Substitutions in a minibinder designed against the transcriptional activator RhaR

The target was the HTH-type transcriptional activator RhaR from Lentisphaerota, and the sequence used may represent only one domain of the protein. The binding site joined an N-terminal stretch of helix, loop and strand with a helix end and loop from much farther along the chain.

Target sequence: MKTVIANRTDFFMPNCCPITLRTIQGDTAMQHEGDLTDLRHTHDFAELVIITNGGGRHWINGEKYKVSAGDVFLIQGNTEHYFLERHDLSMYNIMFDDFYLKNHLRSLRSMPGFNAFFLFEPTYRRRHKFQSRLHIAPDALLQVATLLRQMTSEIKNGLPGYDLFLLAKVLEIFVFLSREYSQTKNPMARSLCRLGEVISRLESDYRRAWTIPEISKVAAMAPSTLLPVFKDVTGYSPIDYLLRVRLAKAAERLLKTDARVSEIAADCGFSDSNYFSRQFRRHYNCSPRGYRK

Starting minibinder, 89 residues: SMNLKMIQENYEYFKQQIKKLIKDKKKRDEALRLLKELTKKLKTKKFRSQAYTIFIRLHRLLFDLMFENTEERKQKVINFLKEKIKEFS

A model of the two together, with the target as the first chain:
């Protein structure tokens, strides 16, 4: 089967928040030329799938998985996928530019469930044969569906504040789903939540002089397993990740306060002010004093 | 609210989307003409504040047309453009 590229310009309007929503109804399973649901395709943006009725199979990166009502999963950009063997399959697809939302979603990294479901699960679901997926109960599904219907109405009406409304609603849905994921009893999902806890601890307790053994204990993984997995998902070692958290907190303090550079460095967990300044300059391409200007 | 640069960028975007999604020359040329006329009105000081809302609604109509390219949905695009031009007369 030939892979079709779904171009982002077909989904996102210029000068608008890159968030949109599509609904798929099972009783309208007639195939139309522009409908990619049953065609192998890829795209450079993320897609959150919430199945509301029926079932089928989802082919993703070479493997097929059964899906049914209550299943929720994220498809990262540049992932090949399509649906097949649908029987009354109804779903919502939230499509968004994950790079754009990265800065808006930073505070959600304090939630182990967010990190597990949105960062780790999409990368490692094959290793767990889709058993790490989120499945929500009917009452939770109704709550999410209500939020999704509000998004659908907002998109149709196009009123002032449209992109702020969509962003707020997406953040609300992400928080809800992150809480649902953190409460799952599924062993594979719980394993990912411990990795998610590493990120949350580094984000919240960034002043602490974390060591690899301590981080490994949080993850319940040996360093030889933890370090590659963490770097594959985050792009950094845990210690490099911690450095970046500290620098981001320092940058915020530099703009929000008139505190001395040395005080900010110490408050952010740096024991050496000269080291702080070097790392800050390397990361931000200017001195801490220059950043404040 | 959109400034003139943003309005022009969105005009070029919608021009390309219409060319892509409406292949019938007669309907395509009509939609492009209407888009140009509507955009001209939305650039004026009187109607500029409405450009964002109008473009979001147009985008949704074209988005839906992309997933189900029917004569009904093509006509909805054309009718929307006509309606807004009349509204801003």
């Amino acid at each position: 089967m030939k892979t079709v590229i779904a171009n982002r310009t077909d989904f996102f309007m210029p000068n608008c928040c890159p968030i949109t929503l599509r609904t798929i109804q099972g009783d309208t399973a007639m195939q139309h030329e522009g409908d990619l649901t049953d065609l192998r395709h890829t795209h450079d943006f993320a897609e959150l799938v919430i199945i509301t009725n029926g079932g089928g199979r989802h082919w993703i990166n070479g493997e097929k998985y059964k899906v049914s009502a209550g299943d929720v999963f994220l498809i990262q950009g540049n992932t090949e996928h399509y649906f097949l063997e649908r029987h009354d399959l109804s779903m919502y697809n939230i499509m968004f530019d994950d790079f754009y939302l990265k800065n808006h979603l930073r505070s959600l990294r304090s939630m182990p469930g967010f990190n597990a479901f949105f960062l780790f699960e999409p990368t490692y679901r094959r290793r767990h044969k889709f058993q790490s997926r989120l499945h929500i109960a009917p009452d939770a599904l109704l709550q999410v569906a209500t939020l999704l219907r509000q998004m659908t109405s907002e998109i149709k009406n196009g009123l002032p504040g449209y992109d702020l409304f969509l962003l707020a609603k997406v953040l609300e849905i992400f928080v809800f789903l992150s809480r649902e994921y953190s409460q799952t009893k599924n062993p594979m999902a719980r394993s990912l939540c411990r990795l998610g806890e590493v990120i949350s601890r580094l984000e919240s307790d960034y002043r602490r002089a974390w060591t690899i053994p301590e981080i490994s204990k949080v993850a319940a993984m040996a360093p030889s397993t933890l370090l590659p997995v963490f770097k594959d998902v985050t792009g950094y070692s845990p210690i490099d990740y911690l450095l970046r958290v500290r620098l981001a907190k320092a940058a915020e303090r530099l703009l929000k306060t008139d505190a001395r550079v040395s005080e900010i460095a110490a408050d952010c967990g740096f024991s050496d002010s000269n080291y702080f300044s070097r790392q800050f300059r390397r990361h931000y391409n200017c001195s801490p004093r220059g950043y404040r200007k | 609210s959109m400034n003139l640069k943003m309005i022009q960028e969105n005009y070029e975007y919608f021009k390309q989307q219409i060319k892509k999604l409406i292949k019938d020359k007669k309907k395509r040329d009509e939609a492009l003409r209407l888009l140009k006329e509507l955009t001209k009105k939305l650039k004026t000081k009187k109607f500029r504040s409405q450009a964002y809302t109008i473009f979001i609604r147009l985008h949704r109509l074209l988005f839906d047309l992309m997933f189900e390219n029917t004569e009904e949905r093509k006509q909805k695009v054309i009718n929307f453009l006509k309606e807004k031009i009349k509204e801003f007369s």

In the starting design, binder helix 1 lay along target residues T9, D10, M13, P14 and N15. Binder helix 3 covered the nonpolar side chains of target F11, M13 and C16, and also reached the strand at T20 to R22 and the segment from I155 to D163. All structures and effects on binding were computed rather than measured, and may be mistaken. Each substitution was made in the best design so far and compared with it.

Trial 1. The substitution Y13->I was made in binder helix 1, where the tyrosine rested against target T9, M13 and P14 and hydrogen-bonded to the T9 backbone. The variant was predicted to bind more weakly than the starting design and was set aside. Isoleucine still touched T9 and P14 but lost the hydrogen bond and the M13 contact, and binder F14 also parted from M13. New backbone hydrogen bonds, from binder Q17 to target T9 and binder H59 to target F11, evidently did not compensate. The shorter, branched side chain probably could not span the surface covered by the ring.

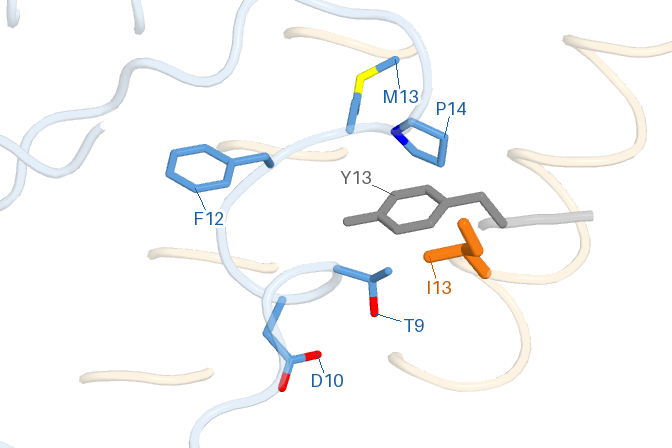
Y13->I near target T9, M13 and P14, with the old side chain in gray, the new one in orange and target residues in blue. These views use one predicted model apiece and draw its polar contacts as dashes; some don't hold up in repeat predictions, and the text doesn't count them.

Trial 2. In binder helix 3, M66->S replaced a methionine that lay against target D10 and F11. Predicted binding was reduced, so methionine was retained. Serine only grazed target R22 and G34, while the neighboring binder F67 left F11 for target I24 and D35. A small polar residue here probably left the F11 ring less well covered.

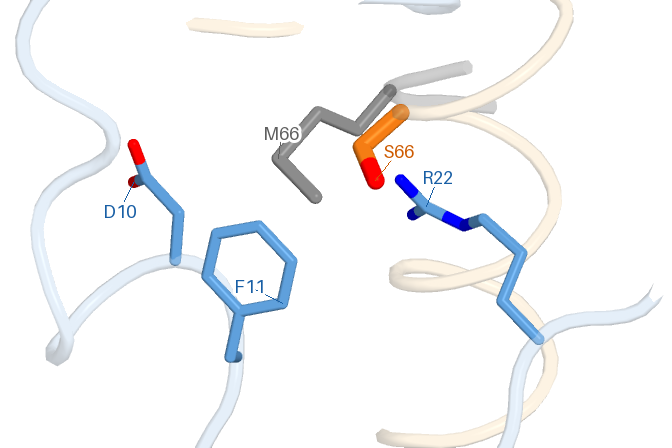
Binder M66->S, shown with target D10, F11 and R22.

Trial 3. Binder Q17, in helix 1, made only glancing contact with target T9 and D10 before the substitution Q17->D. This variant was predicted to bind much more weakly and was discarded. No reliable bound arrangement emerged, so contacts could not be assigned to the aspartate. One plausible cause was repulsion between its carboxylate and that of target D10.

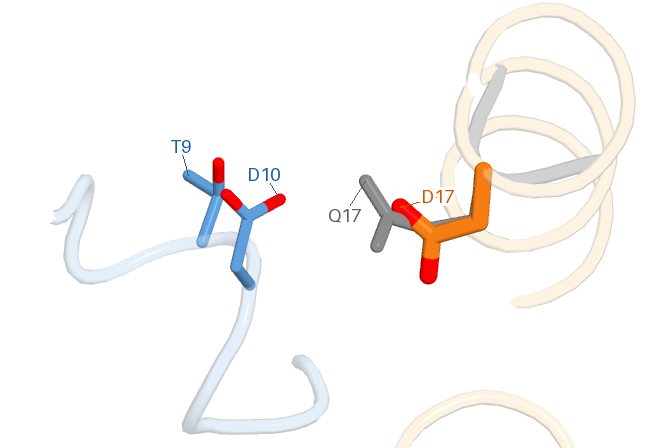
Q17->D beside target T9 and D10, with the variant superimposed on the earlier design's pose.

Trial 4. The substitution I56->M exchanged one nonpolar residue for another in binder helix 3, where isoleucine fitted against target M13, G158 and Y162. Predicted binding was reduced, and I56 stayed. Methionine kept M13 and Y162 but lost G158, and binder R57 no longer touched target N157, although binder F67 gained contact with target G34 and D35. The compact, branched isoleucine may have seated the helix against the G158 loop better than a flexible chain did.

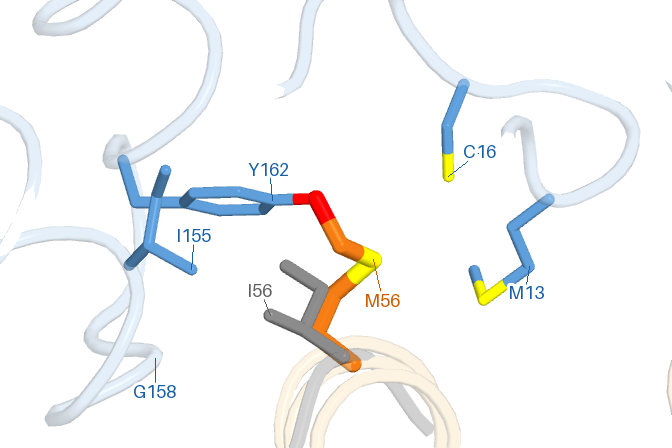
I56->M among target M13, C16, I155, G158 and Y162.

Trial 5. K20->A shortened a lysine in binder helix 1 that formed a salt bridge with target D10. The result was weaker predicted binding, and the substitution was dropped. Alanine made no persistent contact with the target. With no changes seen elsewhere, loss of the charge pair was the simplest explanation.

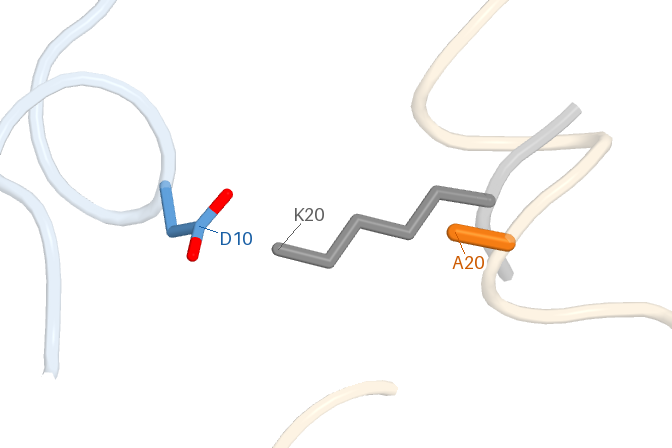
Binder K20->A and target D10.

Trial 6. The ring of binder F63, in helix 3, lay on target F11 and T20 and was replaced through F63->R. Predicted binding was greatly reduced, and phenylalanine was kept. The variant could not be placed on the target with confidence, leaving its contacts unknown. A charged group was probably costly to bury against F11, and the nearby target R22 may also have repelled it.

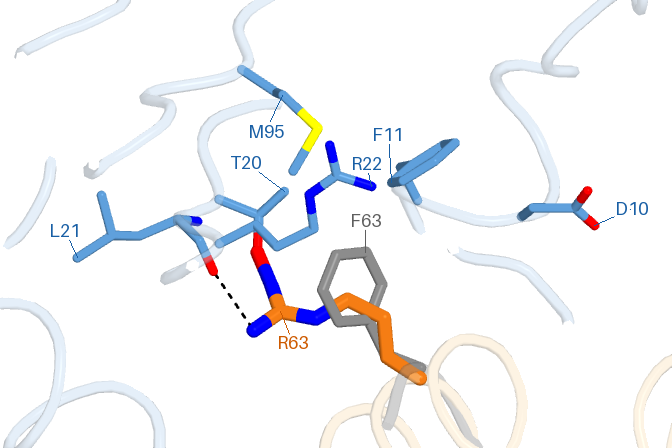
F63->R with surrounding target residues, including F11, T20 and R22.

Trial 7. E68->T altered a binder loop residue that leaned on target H32. Predicted binding was essentially unchanged, and the starting design remained the best design so far. Threonine touched H32 as glutamate had, suggesting that this contact needed neither a negative charge nor a long side chain.

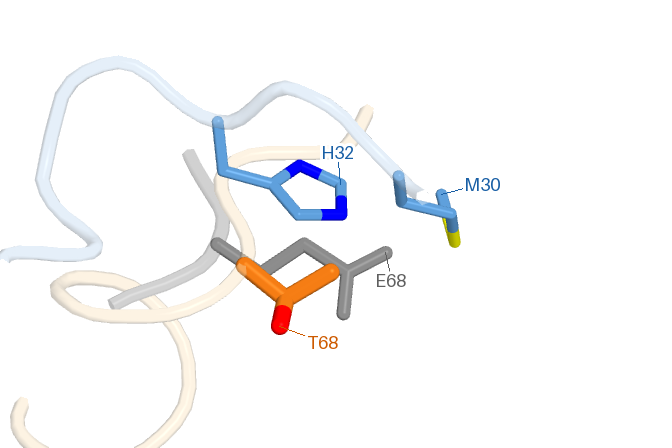
E68->T next to target M30 and H32.

Trial 8. Q17->R replaced the glutamine in binder helix 1 that lightly brushed target T9 and D10. The variant was predicted to bind more tightly and became the best design so far, carrying R17 forward. Arginine lay against D10, formed a salt bridge with its side chain and hydrogen-bonded to its backbone. Its length and positive charge probably turned a marginal contact into a useful one. That reading also fitted the opposite effect of aspartate here and the cost of removing binder K20.

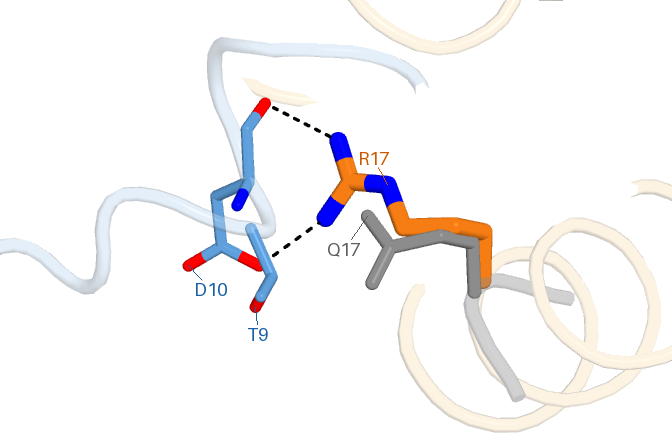
Binder Q17->R, shown with target T9 and D10.

Trial 9. F55->Y added a hydroxyl to a ring in binder helix 3 that contacted target M13. The variant was predicted to bind about as tightly as the R17 design and was not adopted. Tyrosine preserved the M13 contact and gained no hydrogen bond to the target, so either aromatic ring appeared to serve.

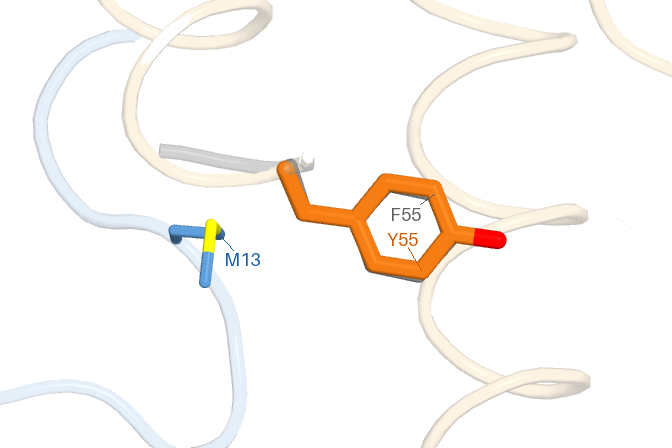
F55->Y alongside target M13.

Trial 10. In binder helix 3, R57->N replaced an arginine that rested on target N157. Predicted binding was reduced, and R57 was retained. Asparagine hydrogen-bonded to the backbone of target G158 instead, and binder H59 and R60 gained contacts with target F12 and K156, respectively. However, binder Y52 lost target M13 and C16, and binder T53 no longer lay against G158. The shorter residue may have shifted the helix, giving up packing that the new contacts could not repay.

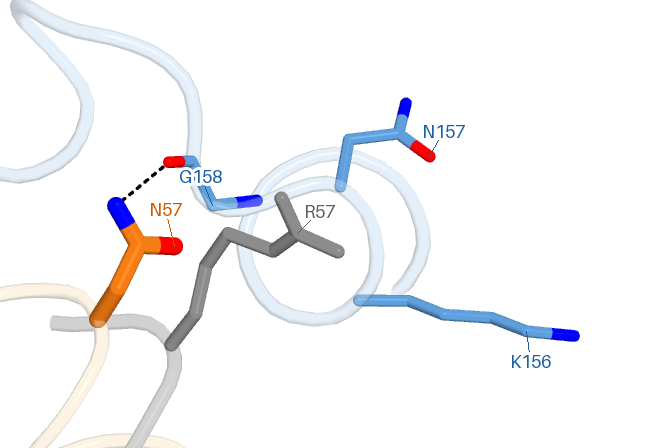
R57->N near target K156, N157 and G158.

Trial 11. F63->S put serine in place of the binder helix 3 ring that covered target F11 and T20. This design was predicted to bind more weakly and was not kept. Serine scarcely reached target R22. Among other rearrangements, binder H59 picked up contact with F11, while binder R17 lost its salt bridge to target D10 and binder Y52 left target M13. Together with the arginine result, this suggested that position 63 needed nonpolar bulk, which neither polar replacement supplied.

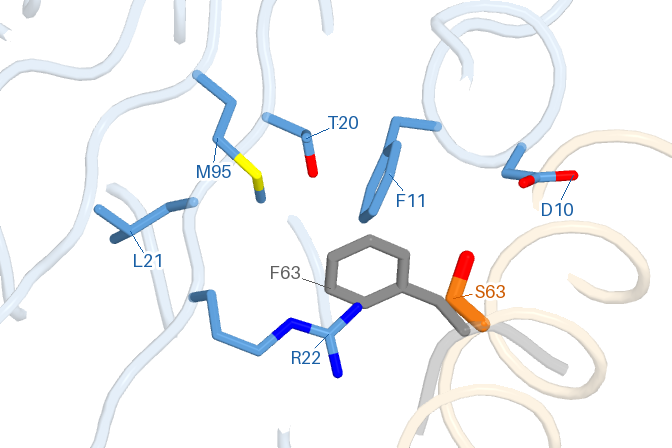
F63->S in a view that includes target F11, T20, L21 and R22.

Trial 12. Binder Y52, in helix 3, touched target M13 and C16 and hydrogen-bonded to target D163 before the substitution Y52->K. Predicted binding was improved, and the variant, bearing both R17 and K52, became the best design so far. Lysine gave up M13 but kept C16, formed a salt bridge with D163 and hydrogen-bonded to the backbone of target N15. Its charged tip probably suited D163 better than a neutral hydroxyl. Elsewhere, the backbone of binder M6 gained a hydrogen bond to N15 and binder N10 engaged target P14, whereas binder F14 lost M13 and binder T53 lost target L159 and P160.

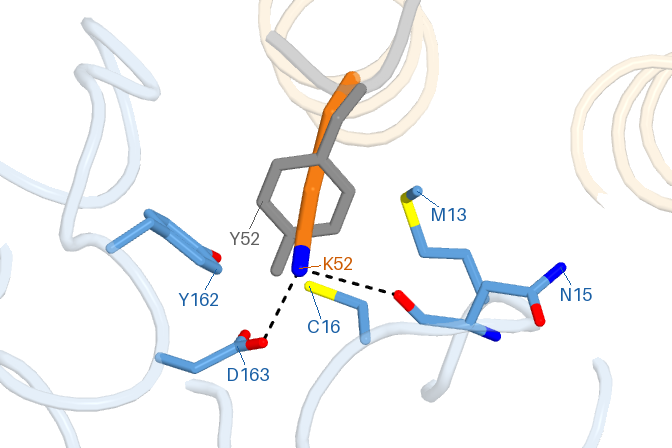
Y52->K with target M13, N15, C16, Y162 and D163.

Trial 13. R57->H introduced a histidine in binder helix 3, where arginine still lay against target N157. Predicted binding fell sharply, and the substitution was rejected. Histidine made only faint contact with target K156, and the links from binder M6 backbone to target N15 and from binder N10 to target P14 disappeared. Like asparagine, histidine is shorter than arginine and largely uncharged, and both lost N157, so reach or charge probably mattered. The contacts did not clearly explain why histidine cost so much more.

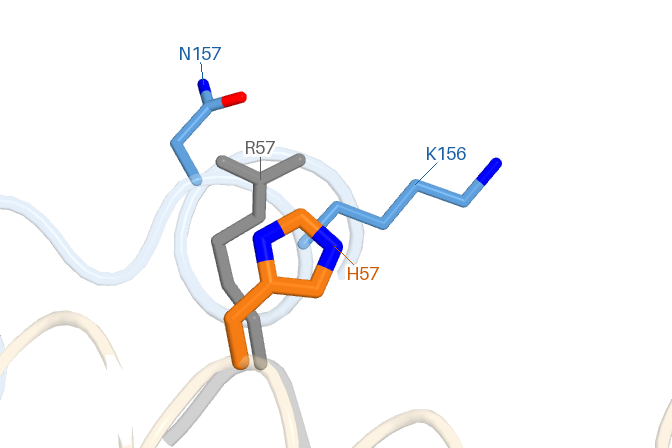
Binder R57->H beside target K156 and N157.

Trial 14. E9->Q neutralized a glutamate in binder helix 1 that hydrogen-bonded to target N15. Predicted binding stayed about the same, and E9 was left in place. Glutamine maintained the hydrogen bond, suggesting that the charge was dispensable, and binder E68 gained one to target H32. The same M6 and N10 contacts were lost as in trial 13, which made their loss alone an unlikely explanation for that earlier decline.

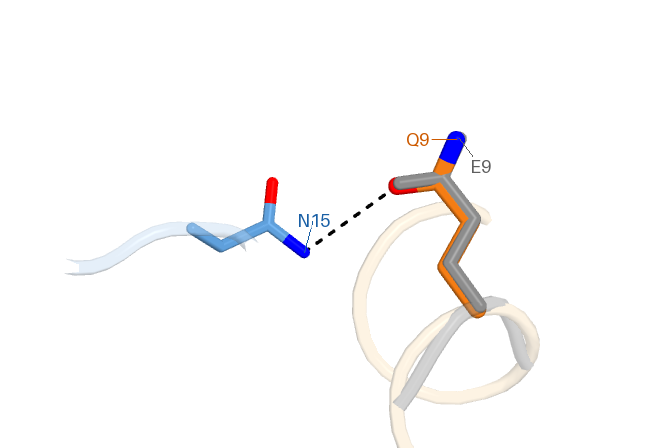
E9->Q and target N15.

The best design overall was that of trial 12, which combined Q17->R and Y52->K. It was predicted to bind far more tightly than the starting design, and its interface was modelled with confidence.

Final sequence: SMNLKMIQENYEYFKQRIKKLIKDKKKRDEALRLLKELTKKLKTKKFRSQAKTIFIRLHRLLFDLMFENTEERKQKVINFLKEKIKEFS

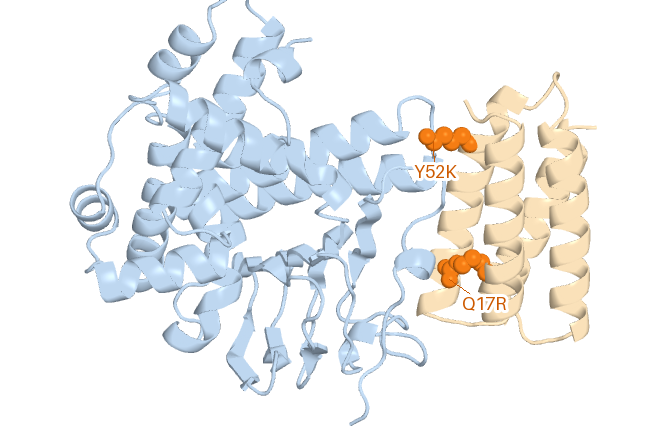
The whole final complex, with the target in pale blue, the binder in pale orange and the side chains from Q17->R and Y52->K as orange spheres.

The predictions favored a binder that covered the target's nonpolar F11 and M13 and met the nearby acidic residues with long, positively charged side chains. Binder R17 and K20 paired with target D10, and binder K52 with target D163. For packing, the preferred binder residues were tyrosine at 13, branched isoleucine at 56, aromatic phenylalanine at 63 and the long nonpolar methionine at 66, with arginine at 57 to reach target N157. Binder positions 9, 55 and 68 each tolerated a replacement that preserved the existing contact. The predictions disfavored a negative charge facing D10, removal of the lysine at 20, small polar residues at 63 or 66, arginine at 63, shorter side chains at 13 or 57, and methionine at 56.